The target was small ribosomal subunit protein bS6 from Chloroflexota: MRSYELVFILQPELDDTAVEGLVEKVKGWITEAGGTVSKIDRWGKRRLAYPINKRREGQYILFDMNMPPAFSNELERNLRFQEQVMRFLIVNRD

The starting binder was an antibody Fv: VH: QVQLVQSGAEVKKPGASVKVSCKAFGYTSTSPILHWVRQAPGQGLEWVGWIDLDDGDTNYAQKFQGRVTMTRDTSISTAYMELSRLRSDDTAVYYCARPIDDTTSFLIWGQGTMVTVSS VL: DIQMTQSPSSVSASVGDRVTIACRASESILVLLNWYQQRPGKAPQLLIYAARKLESGVPSRFSGSGSGTDFTLTINSLQPEDFATYYCQQHVSSPLTFGGGTKLEIK

In silico complex, binder last:
């Protein structure tokens, strides 16, 4: 197990229910792999530095989490296939 | 390999305009965004604005609003930045820079174009 | 606008020294910070992205740390080719903003 930060940016047009559903889906992938999500921080809709997929805004979600390092590639793959996820970064905390 | 190649150095008088070009080679970007950033001699980096190379949409820094125009010609993979009503404090190296893709959020840079504004 | 403040503005150091450069954001930018190296007469080049991740081909003597508002770039065992100016850059929100730069000079 290692500690990670995950930042992912969701489409700005998602309503709160859709955001909550996607957050729970991503959390579920991590917990199913034997990891834990210790903190979820929703920053809300923010203006992007430049457009992503023609959108000038995005909804930022931050996870503090632990997971097996071997799962990180699968998590990235799963996030890449999510249409509602415009961008993500997974960074070791240490 | 992605490479951004810019037009050559320019010397202009105050009140004139300059148009700098930036051509992409060997690049099929998943991001259509191209930034212009300038650097006055001995100074730091200053963002001028971005252009979306797909549809021509732009966003300019407030300081340059009304004096800068960014355009592109997709047929030759070239972006342009035109700065009008030049003054001596517009003397700088002008860089084009692009995200390599949407996931990394970092920029690759052209070689820069020196624009000198002098009487 | 998110303001980025670098310190020091310049530092003199010798080959083999350890150098630390600071970058502070006026509000949280999470880990959405890049570090660029600019050698004299050249365009900036990426060193570190996501605050801590080394770009491919960057020597392991470079490291980044920080999250939120306070970030550092560290060069362990300074080499002759490291004498350059270093810039941090946030990419959380428009407009893109850069730190004022830190010039690293040979003593």
């Amino acid at each position: 197990m290692r500690s990670y930060e995950l930042v992912f940016i969701l489409q700005p047009e998602l309503d709160d229910t859709a955001v909550e559903g996607l957050v729970e889906k991503v959390k579920g992938w991590i917990t199913e792999a034997g990891g834990t999500v210790s903190k979820i921080d929703r920053w809300g809709k923010r203006r992007l530095a430049y457009p992503i997929n023609k959108r000038r805004e995005g909804q930022y979600i931050l996870f503090d989490m632990n997971m097996p390092p071997a799962f990180s590639n699968e998590l990235e793959r799963n996030l890449r296939f999510q249409e509602q996820v415009m961008r993500f970064l997974i960074v070791n905390r240490d | 390999q992605v490479q951004l190649v810019q037009s050559g150095a320019e010397v202009k008088k105050p009140g004139a305009s300059v148009k700098v070009s930036c051509k992409a080679f060997g690049y099929t970007s998943t991001s259509p965004i191209l930034h212009w950033v300038r650097q006055a001699p001995g100074q730091g980096l200053e963002w001028v604005g971005w252009i979306d190379l797909d549809d021509g949409d732009t966003n300019y820094a407030q300081k340059f609003q009304g004096r800068v125009t960014m355009t592109r010609d997709t047929s030759i993979s070239t972006a342009y930045m035109e700065l009008s009503r030049l003054r001596s404090d517009d003397t700088a190296v002008y860089y084009c820079a692009r995200p390599i893709d949407d996931t990394t959020s970092f920029l690759i840079w052209g070689q820069g174009t020196m624009v000198t504004v002098s009487s | 606008d998110i303001q980025m403040t670098q310190s020091p503005s310049s530092v003199s150091a010798s080959v083999g020294d350890r150098v630390t450069i600071a970058c502070r954001a006026s509000e949280s930018i999470l880990v959405l910070l890049n570090w660029y190296q600019q050698r004299p007469g050249k365009a900036p080049q990426l060193l570190i992205y996501a605050a801590r991740k080394l770009e491919s081909g960057v020597p392991s003597r470079f490291s980044g740390s920080g999250s939120g508002t306070d970030f550092t770039l560290t060069i362990n065992s300074l080499q002759p080719e490291d004498f350059a100016t270093y810039y941090c850059q946030q990419h959380v929100s428009s407009p893109l903003t850069f730190g004022g730069g830190t010039k690293l000079e040979i003593k």

The site comprised a stretch of the target's β-sheet, including Val7, Trp43, Tyr60 and Arg87 to Asn92, and a loop carrying Tyr50, Pro51, Lys54 and Arg56. The light chain lay mostly on the sheet, and the heavy chain mostly against the loop. Binder residues are prefixed H: or L:, target residues have no prefix, and numbering is sequential along each chain. All structures and outcomes here were computed, not measured.

## Candidate 1

H:S105E, in CDR-H3, seemed to leave predicted affinity intact. The serine had only grazed Tyr50 and Arg87, whereas the longer glutamate formed a salt bridge with Arg87. The cost of desolvating the charges may have cancelled that gain. The starting design remained the parent.

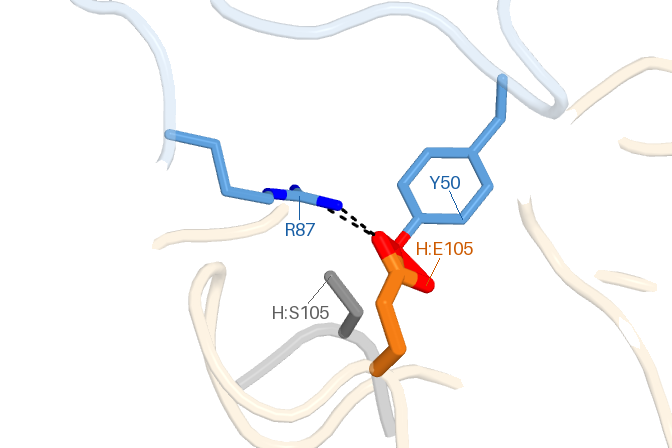
H:S105E near Tyr50 and Arg87, with the old side chain gray, the new one orange and target residues blue. Throughout, dashed lines are the polar contacts of just the one model drawn; only those that persist from model to model count as bonds in the text.

## Candidate 2

In the H:T103N variant, the modelled interaction with the target was strengthened. This CDR-H3 threonine had sat loosely beside Arg87, Phe88 and Leu89. Asparagine made a backbone hydrogen bond to Arg87 and bonded to the main chain of Phe88, suggesting that its amide suited the strand's exposed polar groups. This became the parent.

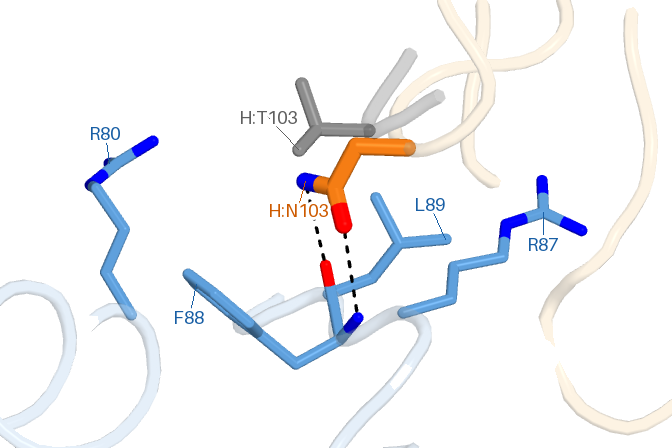
H:T103N beside Arg87, Phe88 and Leu89.

## Candidate 3

Introduced into CDR-H1, H:I33V gave a predicted affinity that was conserved. The shorter valine still rested on Tyr50 but no longer reached Pro51, so the extra methyl group apparently mattered little. The parent was retained.

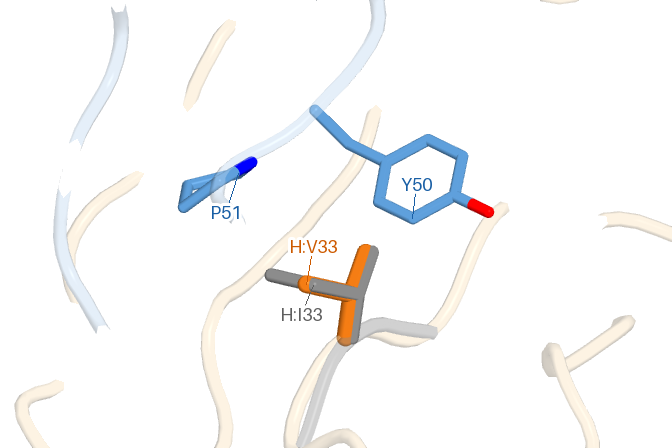
H:I33V with Tyr50 and Pro51.

## Candidate 4

The L:H91G variant was predicted to engage the target about as strongly as the parent did. Removing this CDR-L3 side chain cost its hydrogen bond to Arg87, and H:Asn103 and H:Ser105 also lost hydrogen bonds. A new salt bridge between H:Asp55 and Lys54 may have compensated. The substitution was not kept.

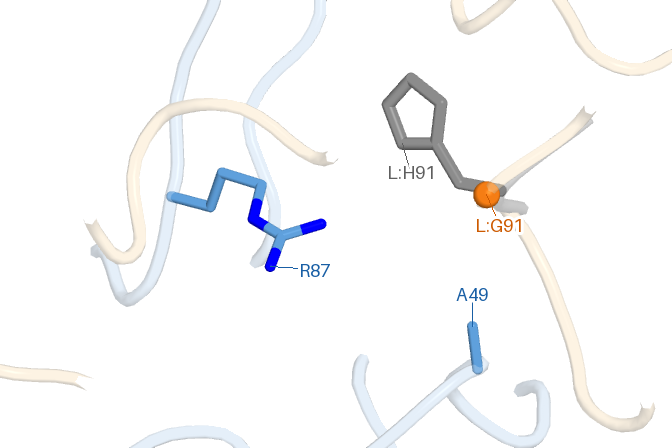
L:H91G near Ala49 and Arg87.

## Candidate 5

H:I33V + H:D102V + H:F106R + L:L30I appeared beneficial to predicted binding. In CDR-H3, H:Val102 kept the aspartate's contact with Ile52 and backbone bond to Arg87, while adding a backbone bond to Tyr50 and leaning against Arg87. In CDR-L1, L:Ile30 extended the leucine's hold on Val7 and Trp43 to Leu62. H:Val33 still covered Tyr50 and Pro51, and H:106 had no lasting target contact before or after.

Better nonpolar fit is a plausible explanation, though no single substitution can take the credit. All four passed into the new parent.

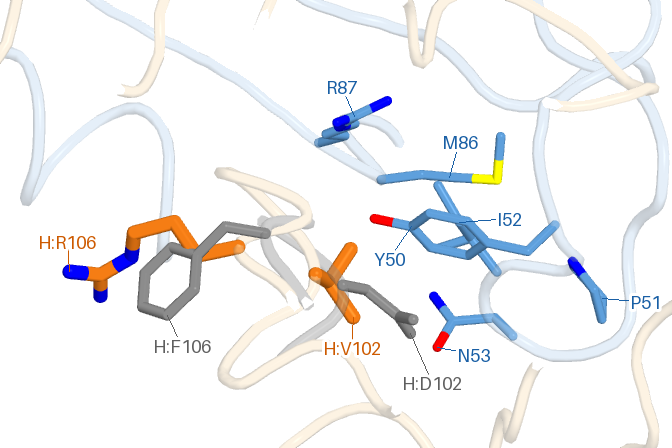
H:D102V + H:F106R, with target residues including Tyr50, Ile52 and Arg87.

## Candidate 6

For L:L32R + L:R52L + L:S94G, predicted binding was sharply down. In CDR-L2, L:Arg52 had paired with Glu5 and hydrogen-bonded to the Asn92 backbone; leucine offered only a nonpolar contact with Val91. In CDR-L3, L:Gly94 lost the serine's contact with Ala49, and its main-chain bond shifted from Leu48 to Arg47. In CDR-L1, L:Arg32 brought a charge near the hydrophobic Val7, Ile9 and Leu89 without settling against them.

Any of these could have hurt, as could the accompanying loss of CDR-H3 backbone bonds. The parent stood.

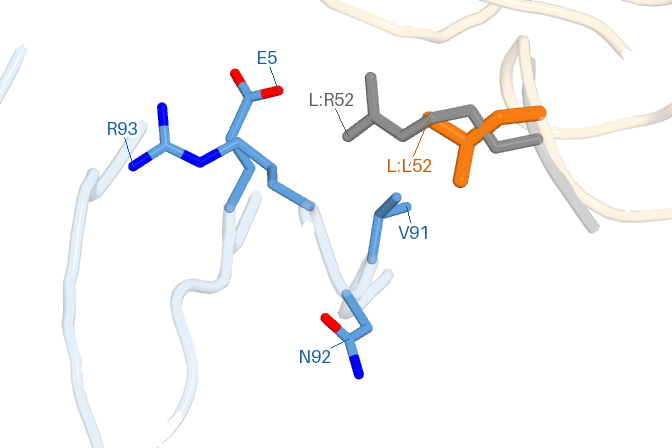
L:R52L among Glu5, Val91, Asn92 and Arg93.

## Candidate 7

H:S105G seemed to enhance predicted affinity. The serine had rested against Tyr50, while glycine hardly reached Tyr50 or Arg87, so the local contacts do not explain the gain. Elsewhere, L:Ser93 acquired a hydrogen bond to the Arg47 backbone and H:Trp50 lost contact with Tyr50. Since glutamate at H:105 had been neutral in an earlier parent, glycine's backbone freedom may have mattered more than its size. This became the parent.

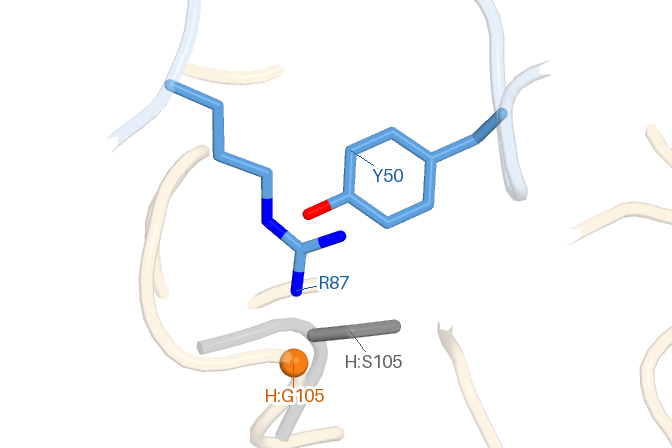
H:S105G near Tyr50 and Arg87.

## Candidate 8

In the H:H35W + L:V31L + L:L32Y + L:V92M variant, the computed interaction was weakened. The larger side chains mostly touched more of the target. H:Trp35 in CDR-H1 settled on Tyr50, L:Tyr32 spread from Arg87 to Val7 and Leu89, and L:Met92 in CDR-L3 reached Trp43, while L:Leu31 stayed on Val91.

However, the backbone bond at L:92 moved from Tyr60 to Ala49, L:Glu27 lost its salt bridge with Arg46, and L:Ser93 and L:Ser94 lost contacts with Arg47. The added bulk may have displaced the light-chain loops. None of the substitutions was kept.

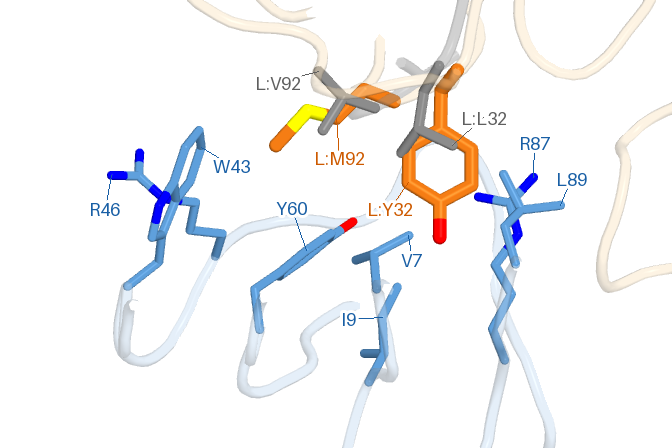
L:V92M + L:L32Y, with target residues including Val7, Trp43, Tyr60, Arg87 and Leu89.

## Candidate 9

Introduced together, H:S29L + H:L34A + L:I30F gave an improved predicted affinity. Neither CDR-H1 position made a persistent target contact before or after. L:Phe30 kept Val7, Trp43 and Leu62 and also reached Glu5 and Leu6, as a broad ring lying across a sheet can. It was the likeliest contributor, although indirect effects of the heavy-chain substitutions cannot be excluded. All three were carried forward.

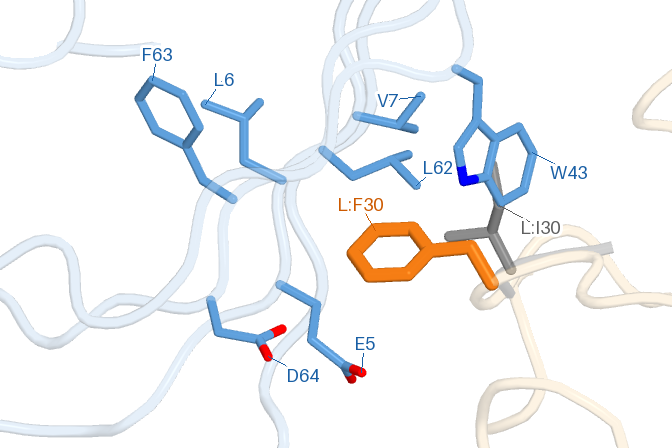
L:I30F with target residues including Glu5, Leu6, Val7, Trp43 and Leu62.

## Candidate 10

The H:N59Y + L:S28D + L:S93R variant was modelled as engaging the target about as strongly as the parent did. In CDR-H2, H:Asn59 had merely brushed Arg56, whereas tyrosine lay against Arg47 and hydrogen-bonded to it. L:Asp28 kept the CDR-L1 contact with Trp43. In CDR-L3, L:Arg93 replaced a serine resting on Arg47 with a positive charge close to Arg46 and Arg47, and repulsion may have offset the tyrosine's contribution. The parent was unchanged.

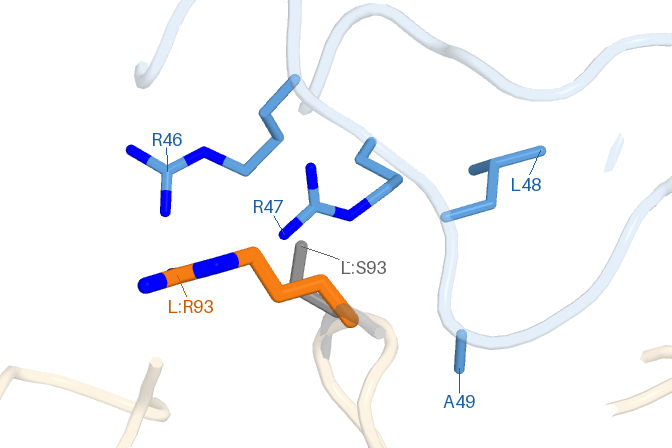
L:S93R alongside Arg46, Arg47, Leu48 and Ala49.

## Candidate 11

H:D52Y, in CDR-H2, appeared inconsequential for predicted binding. Tyrosine kept the aspartate's contact with Pro51, lay along Lys54 and bonded to its backbone. Those additions may only have balanced the removal of a negative charge near the lysine. The aspartate stayed.

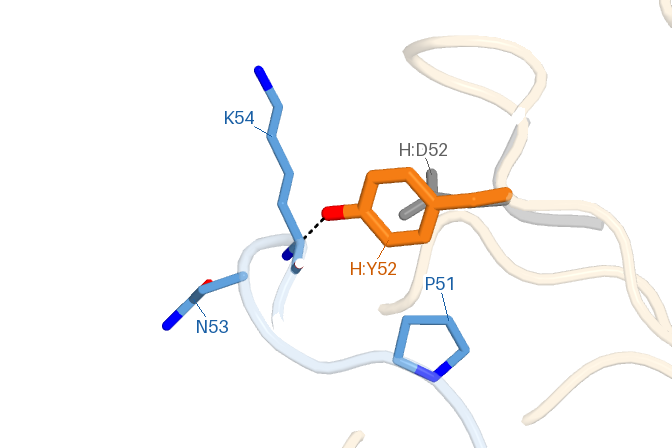
H:D52Y near Pro51, Asn53 and Lys54.

## Candidate 12

With L:S93Q, predicted binding was flat. Glutamine preserved the serine's contact with Arg47 and added a hydrogen bond to Arg46. A bond between flexible side chains competes with water, which may be why it earned so little. The parent was retained.

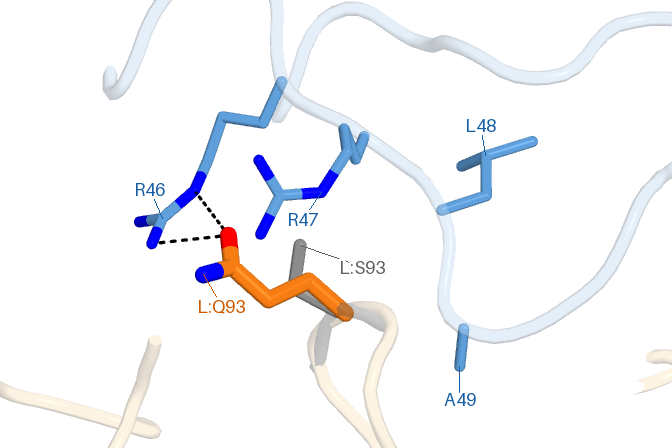
L:S93Q alongside Arg46, Arg47, Leu48 and Ala49.

## Candidate 13

H:W50Y + L:S28L + L:S93M seemed to diminish predicted affinity. In CDR-H2, H:Trp50 had spanned Pro51 and Arg56; the smaller tyrosine touched Pro51 and the target's Tyr50 but gave up Arg56. L:Leu28 and L:Met93 kept the serines' contacts with Trp43 and Arg47, respectively, while L:Leu96 came away from Ala49. Losing the indole against Arg56 is a plausible cause, but that substitution was not tested alone. The set was dropped.

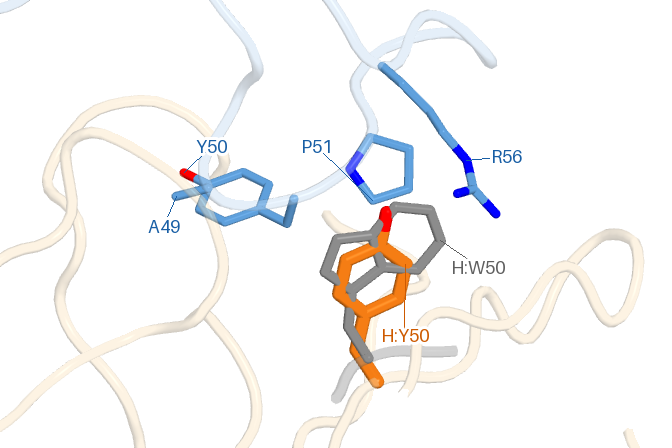
H:W50Y with the target's Ala49, Tyr50, Pro51 and Arg56.

## Candidate 14

In the H:N103V variant, the modelled interaction was weakened. Valine retained the backbone bond to Arg87 and touched Leu89, but lost both the hydrogen bond and the close contact with Phe88. Several light-chain contacts also disappeared. Threonine and valine, both short and β-branched, had each fared worse than asparagine, suggesting that the position needed a polar group able to reach the Phe88 backbone. Asparagine stayed.

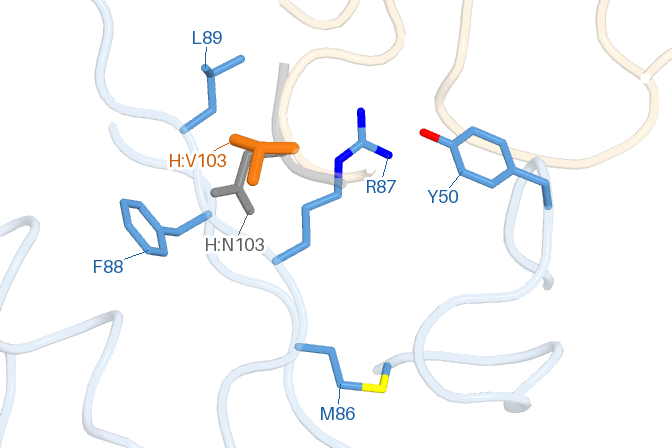
H:N103V with target residues including Arg87, Phe88 and Leu89.

## Candidate 15

Placed in CDR-L3, L:L96Y gave an essentially unchanged predicted affinity. Tyrosine met Ala49 as leucine had, and its ring and hydroxyl found no new target partner. It was not adopted.

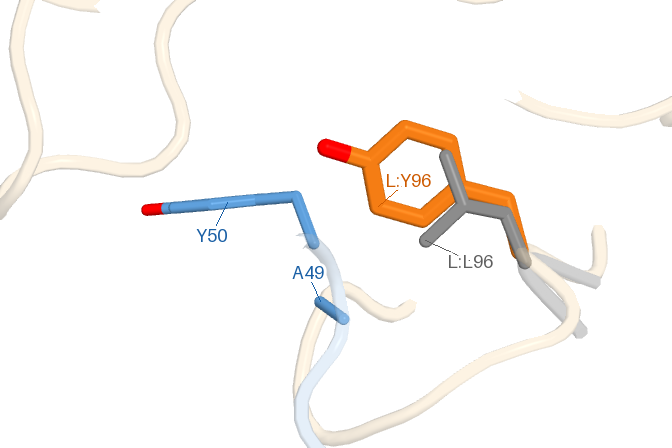
L:L96Y near Ala49 and Tyr50.

## The best design

Candidate 9 ranked highest, with predicted binding far better than that of the start. It carried H:S29L + H:I33V + H:L34A + H:D102V + H:T103N + H:S105G + H:F106R + L:L30F.

Its sequence was: VH: QVQLVQSGAEVKKPGASVKVSCKAFGYTLTSPVAHWVRQAPGQGLEWVGWIDLDDGDTNYAQKFQGRVTMTRDTSISTAYMELSRLRSDDTAVYYCARPIDVNTGRLIWGQGTMVTVSS VL: DIQMTQSPSSVSASVGDRVTIACRASESIFVLLNWYQQRPGKAPQLLIYAARKLESGVPSRFSGSGSGTDFTLTINSLQPEDFATYYCQQHVSSPLTFGGGTKLEIK

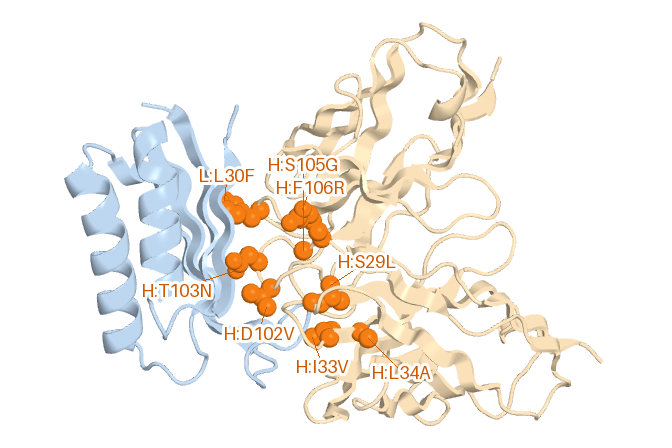
The final complex, with the target pale blue, the binder pale orange and side chains that differ from the start as orange spheres.

## What the target wants

The predictions favored asparagine at H:103, bonded to the backbone of the Arg87–Phe88 strand, and glycine at H:105; each was supported by a single substitution. They also favored designs with valine at H:102 and a broad hydrophobic ring at L:30 over Val7, Trp43 and Leu62, although that evidence came from combinations.

Around these, the best model matched the target's charges: L:Arg52 with Glu5, L:Glu27 with Arg46, H:Asp54 with Lys54 and H:Asp57 with Arg56. H:Val33 and H:Trp50 gave the Pro51 loop a nonpolar surface, and CDR-L3 paired its backbone with Leu48 and Ala49.

The predictions disfavored valine at H:103, along with the combinations that removed L:Arg52 and L:Ser94, replaced H:Trp50, or enlarged several interface residues at once. Both sets that put a larger residue at L:32 fared worse. Extra polar contacts from H:Glu105, H:Tyr52 or L:Gln93 brought no clear predicted benefit, so a new contact alone was a poor guide to a better design.